Editing a nanobody against a bacterial Rieske protein

The starting design was a nanobody of 122 residues, set against a bacterial Rieske (2Fe-2S) protein with its three binding loops and part of its framework touching the target. Structures and outcomes here are all computed, and none rests on a binding measurement. Numbering runs sequentially along each chain rather than following an antibody scheme.

Target: MFSHTGKLMAGARKFKVCSESELAEGSVRTLKIFARQIAVYKIGGAIHAMDGLCKHMNAPLATTGKIKGTKLICSWHGWEYDILTGECLNHSGIALRHYPVIIENGEIFVEFELNT

Starting design: QVQLVESGGGSVQAGGSLRLSCAASGSTIINYLMGWYRQAPGKQRELVAAIYPSGGTVYADFVKGRFTISRDNAKNTVYLQMNSLKPEDTAVYYCKAILMNVRYNVPLEKYWGQGTQVTVSS

The predicted pose of the binder on its target:
């Protein structure tokens, strides 16, 4: 199951997002766990998981953001993020965190520690 | 640990073509997400195109089918074929390598090249 580099993180939990077939190219899903939101995207055939709230005013990026080519654009105040790195393009020093994506039997999971 | 050297930049008339190359050393690029970024004067650096280890590609909207990213793992090199160039394509073009955890699609290490100037005159 895991890569030759070993397990991900001690204390991490695996959370189901959806099936692979349910996530089309250029589309997004939200994973909500308590107050935390994680946005899951399919871009260039690859699945990314990043912080789901815009760093400006906590706009929910899965519903208020748009993927345009290589950018994720928050519709509230126009904050733009590089879809590969999560780095904010128009406000330096700000970035969306990436989370591990796990695909098992055609199902997409995201892993993270609840207390971090 | 990875060093990236861009080449192929220069001056060209509008409508012309250039092919940029990014030669990598210090590690094979087979597990790297490779990208071309550009920065025009007074603007933020922006992603132009990227190619995953799988061969999947992503292009910025402004590319509009004019550029093609490709990789040659045997030569440890990534290319950007730039056709139908416009004055607004004038920028310094940077190669970026992002080491990906292949299993979990999480970026581990990031490396930049020094950049190559592309100037498109009208």
């Amino acid at each position: 199951m895991f890569s030759h580099t070993g397990k991900l993180m001690a204390g991490a939990r695996k959370f189901k997002v959806c099936s692979e077939s349910e996530l089309a190219e250029g589309s997004v899903r939200t994973l909500k766990i308590f107050a935390r939101q994680i946005a899951v995207y399919k871009i260039g055939g690859a699945i990314h998981a990043m912080d789901g709230l815009c760093k400006h005013m906590n706009a929910p990026l899965a519903t208020t953001g748009k993927i345009k080519g290589t950018k994720l654009i928050c519709s509230w105040h126009g904050w733009e993020y590089d879809i590969l790195t999560g780095e904010c393009l128009n406000h330096s020093g700000i970035a969306l965190r990436h989370y591990p994506v796990i695909i098992e039997n055609g199902e997409i999971f995201v892993e993270f520690e609840l207390n971090t | 640990q990875v060093q990236l050297v861009e080449s192929g930049g220069g001056s060209v008339q509008a409508g012309g073509s250039l092919r940029l190359s990014c030669a990598a050393s210090g590690s094979t690029i087979i597990n790297y997400l490779m990208g071309w970024y550009r920065q025009a004067p007074g603007k933020q650096r922006e992603l132009v195109a990227a190619i995953y280890p799988s061969g999947g590609t992503v292009y910025a909207d402004f590319v509009k089918g004019r550029f093609t990213i490709s990789r040659d793992n045997a030569k440890n090199t990534v290319y950007l074929q730039m056709n139908s160039l416009k004055p607004e394509d004038t920028a310094v073009y940077y190669c970026k390598a992002i080491l990906m955890n292949v299993r979990y699609n999480v970026p581990l290490e990031k490396y930049w090249g020094q950049g190559t100037q592309v100037t498109v005159s009208s």

The binder's Leu33, in CDR1, and framework Leu47 lay against target Leu84. In CDR2, Tyr52 rested on target Gly44, Ala46 and His48 and hydrogen-bonded to His48 and the Ile43 backbone, while Val58 touched target Ile43 and Thr70. CDR3 reached the target's stretch from His98 to Ile102, and framework Tyr37 hydrogen-bonded to target Asp82. This design served as the current lead.

Step 1, Tyr52→Ile + Val106→Trp, appeared highly detrimental to predicted binding. The variant could not be placed reliably on the target. Isoleucine lacks the ring and hydroxyl of Tyr52, and tryptophan is much larger than the CDR3 valine that had touched target Pro100. Either edit could have been responsible.

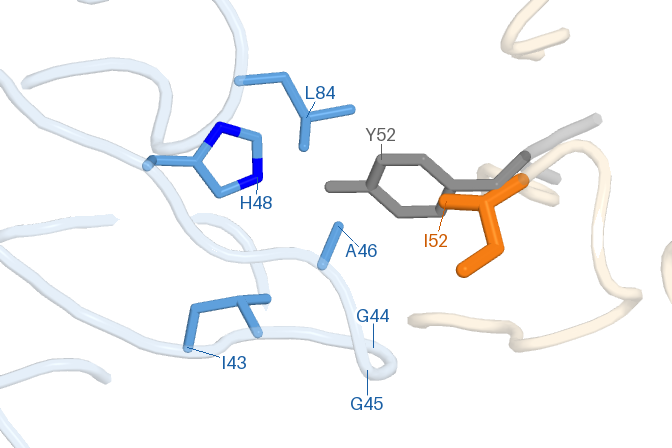
Tyr52→Ile near target Ile43, Gly44, Ala46 and His48, with the old side chain gray, the new one orange and target residues blue. Dashes in these pictures mark polar contacts in a single prediction; the discussion ignores those that don't recur across predictions.

In step 2, the Val58→Thr variant was predicted to bind far worse than the current lead. Its position on the target became uncertain. Threonine has nearly the shape of valine but trades a methyl for a hydroxyl, which suggests that the spot between target Ile43 and Thr70 preferred a nonpolar group.

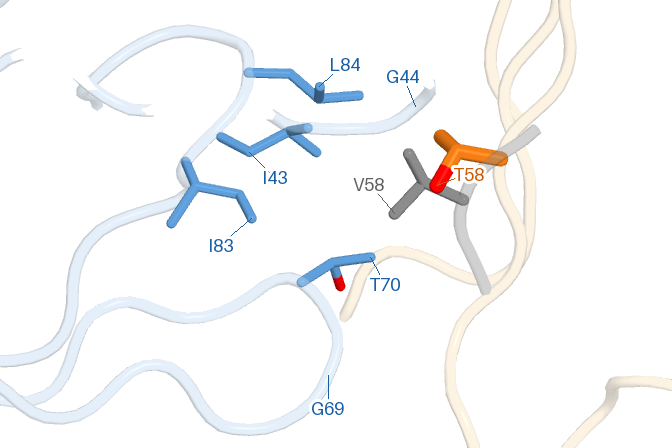
Val58→Thr near target Ile43 and Thr70.

After Val58→Leu + Ile98→Val in step 3, modelled binding deteriorated. Leu58 kept the contacts with target Ile43 and Thr70 and also reached Leu84, while the shorter Val98, in CDR3, gave up a faint touch on target Thr85. The binder's Tyr104 lost its backbone hydrogen bond with target Val101. Extra contact at one site thus came with losses at others, and the two edits could not be judged separately.

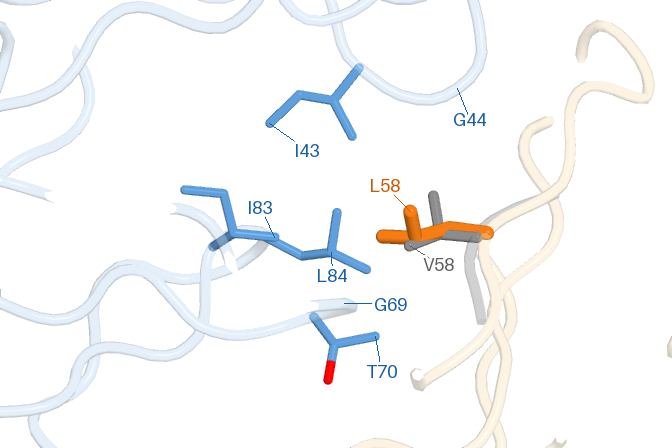
Val58→Leu near target Ile43, Thr70 and Leu84.

Step 4, Tyr52→Ala, appeared very damaging to predicted binding. No dependable pose emerged. Alanine removes both the ring that covered target Gly44, Ala46 and His48 and the hydrogen-bonding hydroxyl, so this lone edit pointed to Tyr52 as an anchor.

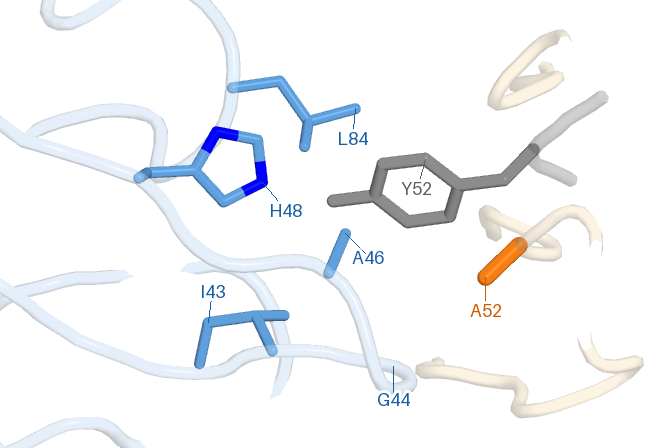
Tyr52→Ala near target Gly44, Ala46 and His48.

According to the prediction, the Leu33→Ile variant of step 5 bound better than the current lead, which it replaced. Ile33 still lay against target Leu84, but the binder shifted. Its Ser54 gained a hydrogen bond to the target's Gly44 backbone, Asp61 formed a salt bridge with target Lys68, and Ile98 settled on target Leu84. Meanwhile Tyr52 lost its packing on target His48 and its bond to the Ile43 backbone, and Val58 left Ile43. Isoleucine branches closer to the backbone than leucine, and that difference may have reseated the interface.

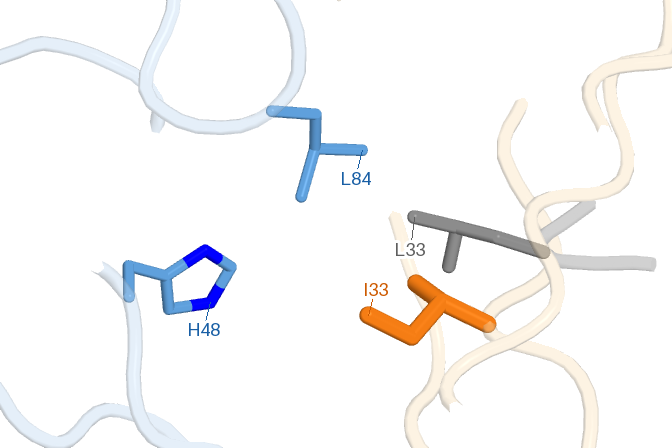
Leu33→Ile near target His48 and Leu84.

With Tyr52→Arg in step 6, computed binding fell sharply. The model found no convincing placement. In the current lead the ring lay on target Ile43, Gly44 and Ala46, a largely nonpolar surface that probably suited a flexible, charged side chain poorly.

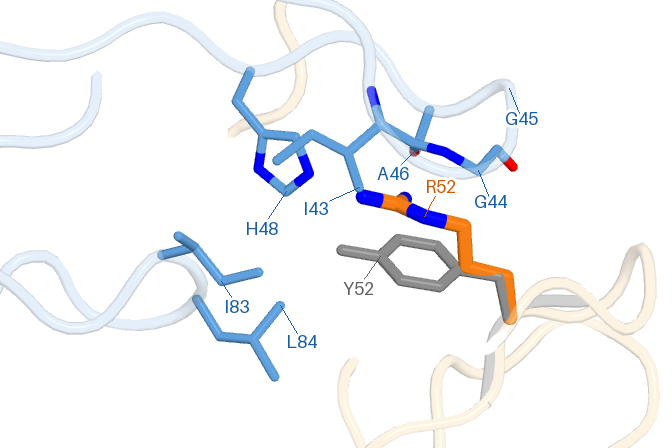
Tyr52→Arg, laid onto the earlier pose, near target Ile43, Gly44 and Ala46.

Step 7, Val58→Tyr + Lys110→Phe, appeared strongly detrimental in the prediction. The variant had no trustworthy pose. Val58 had by then moved onto target Ile83, while Lys110 in CDR3, originally paired with target Glu87, had no lasting partner. Suspicion fell on position 58, though this pair could not settle the matter.

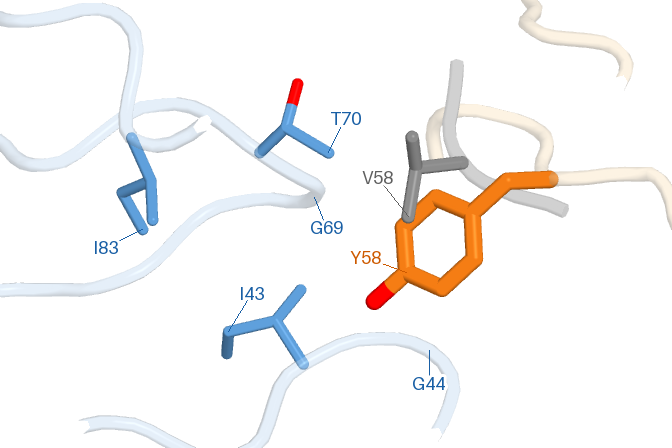
Val58→Tyr near target Ile43, Thr70 and Ile83.

In step 8, the variant with Val58→Tyr alone was predicted to bind far worse than the current lead. Again the pose was unresolved. This edit was therefore sufficient for a large loss, plausibly because the ring was too bulky for the space beside target Ile83.

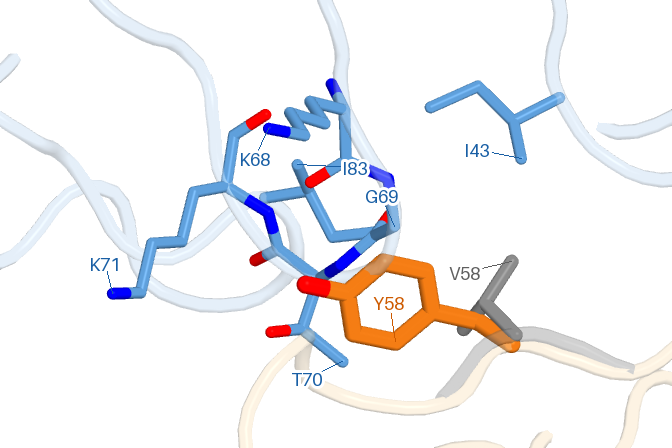
Val58→Tyr, laid onto the earlier pose, near target Gly69, Thr70 and Ile83.

Following Gly56→Met in step 9, modelled binding deteriorated greatly. The binder could not be positioned with confidence. This CDR2 glycine had made no regular target contact, so lost contacts did not explain the result. A long side chain may not have fitted this arrangement of the complex.

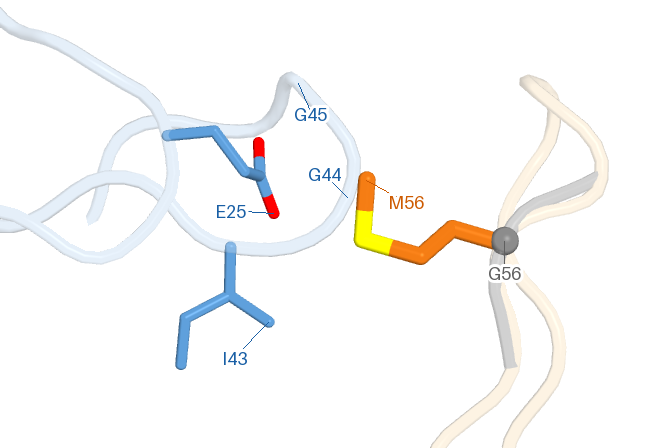
Gly56→Met, laid onto the earlier pose, near target Glu25, Ile43 and Gly44.

Step 10, Ile98→Ala + Tyr104→Arg, appeared beneficial to predicted binding, and both edits entered the current lead. Each of these CDR3 positions actually gave up contact: Ala98 no longer reached target Leu84, and Arg104 only grazed target Ile102 where the tyrosine had rested on Pro100. The pose shifted, however. The binder's Met100 met target His98, and its Asn101 lay against target Ala46 and hydrogen-bonded to the Ile47 backbone. The benefit probably came from this rearrangement, and neither edit could be credited alone.

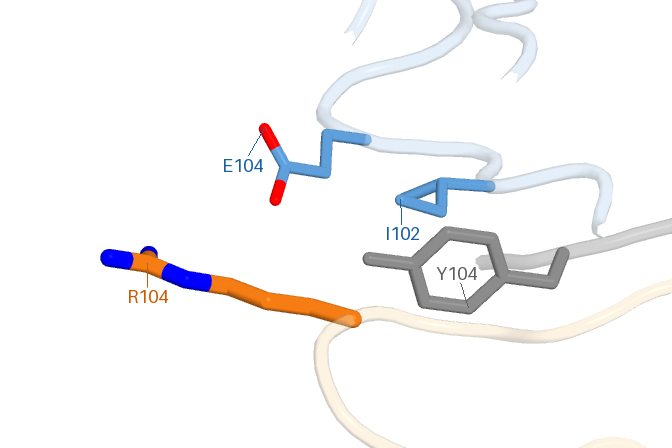
Tyr104→Arg, with the old binder laid onto the new pose, near target Ile102 and Glu104.

According to the prediction, the Val58→Tyr variant of step 11 bound far worse than the current lead. It yielded no reliable complex. Val58 had only been brushing target Ile43, Gly69, Thr70 and Ile83, but light contact evidently did not mean room for an aromatic ring.

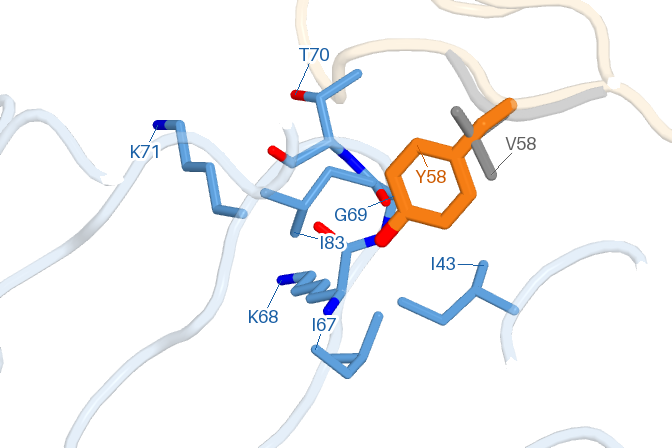
Val58→Tyr, laid onto the earlier pose, near target Ile43, Gly69, Thr70 and Ile83.

After Ile33→Phe in step 12, computed binding declined steeply. The pose became uncertain. Both leucine and isoleucine had fitted against target Leu84, so being hydrophobic seemed insufficient, and the larger, rigid ring probably crowded the site.

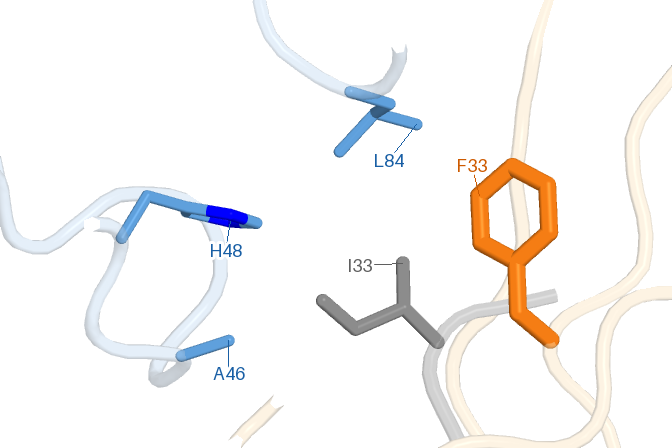
Ile33→Phe near target Ala46, His48 and Leu84.

Step 13, Ile33→Val + Ala50→Glu, appeared highly detrimental to predicted binding. No credible placement was found. Ile33 had pressed on target Leu84, and Ala50, in CDR2, had just touched it. Shortening the former could have left a gap, and a charge at the latter could have been costly to bury, but the effects were not separable.

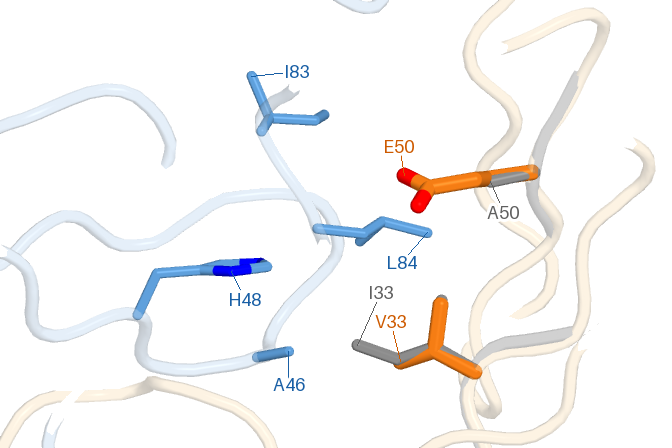
Ile33→Val + Ala50→Glu, laid onto the earlier pose, near target Ile83 and Leu84.

In step 14, the Tyr59→Ser variant was predicted to bind about as well as the current lead, and the edit was not kept. Serine skimmed target Gly69 and Thr70 just as the tyrosine had, although the binder's Met100 lost contact with target His98. This CDR2 ring apparently contributed little.

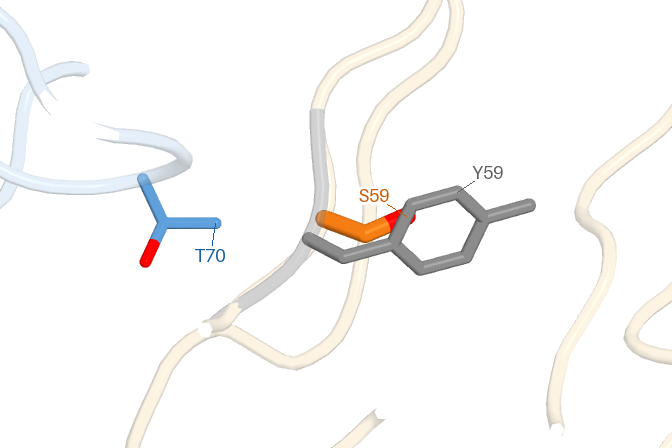
Tyr59→Ser near target Thr70.

With Tyr52→Ser in step 15, modelled binding worsened greatly. The binder lacked a dependable pose. In the current lead, Tyr52 covered target Ile43, Gly44, Ala46 and His48 and hydrogen-bonded to His48. Serine retains a hydroxyl, but presumably had neither the reach nor the surface to substitute.

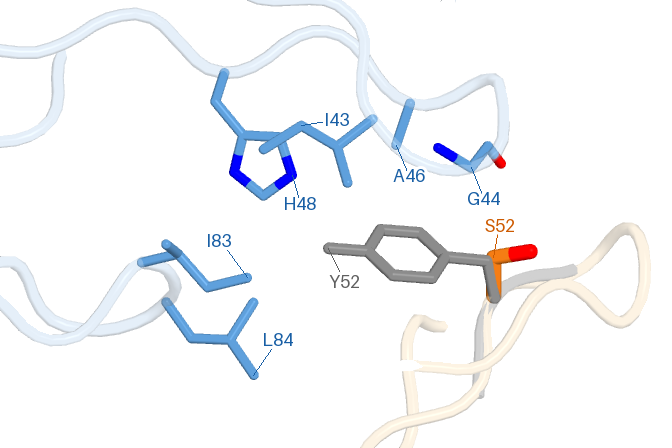
Tyr52→Ser, laid onto the earlier pose, near target Ile43, Gly44, Ala46 and His48.

Step 16, Gly56→Met, appeared beneficial to predicted binding and joined the current lead. Where glycine had offered no steady contact, methionine lay against target Ile43 and Gly44, though the binder's Met100 lost its contact with target His98. The same edit had fared very badly in step 9, before Ile98→Ala + Tyr104→Arg. The shift accompanying that pair may have let the flexible, nonpolar side chain fit.

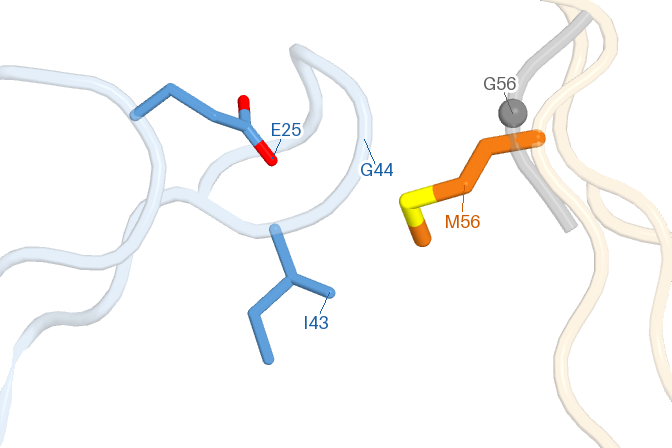
Gly56→Met near target Glu25, Ile43 and Gly44.

The best design overall carried Leu33→Ile + Gly56→Met + Ile98→Ala + Tyr104→Arg. It was predicted to bind far better than the start, with a confidently modelled interface.

Final design: QVQLVESGGGSVQAGGSLRLSCAASGSTIINYIMGWYRQAPGKQRELVAAIYPSGMTVYADFVKGRFTISRDNAKNTVYLQMNSLKPEDTAVYYCKAALMNVRRNVPLEKYWGQGTQVTVSS

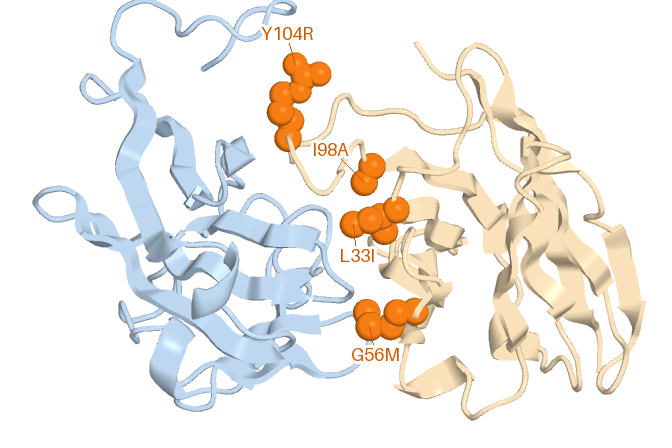
The whole final complex, with the target pale blue, the binder pale orange and side chains that differ from the start as orange spheres.

Against this target, the predictions favor a medium-sized aliphatic side chain at binder position 33, best isoleucine, joining Leu47 on target Leu84. They favor tyrosine at 52, covering target Ile43, Gly44, Ala46 and His48, and a compact, nonpolar valine at 58. Methionine at 56 adds packing beside Tyr52, but was favored only with Ala98 and Arg104 present.

Polar contacts surround these positions in the final model, although the residues making them were never edited. The binder's Tyr37 hydrogen-bonds to target Asp82, its Asp61 and Arg103 pair with target Lys68 and Glu20, and its Arg103 and Asn105 form backbone hydrogen bonds with the target strand at Ile103 and Val101. The predictions argue against replacing Tyr52, placing aromatic rings at 33 or 58, or making 58 polar, and they favor rechecking an edit once the pose has moved.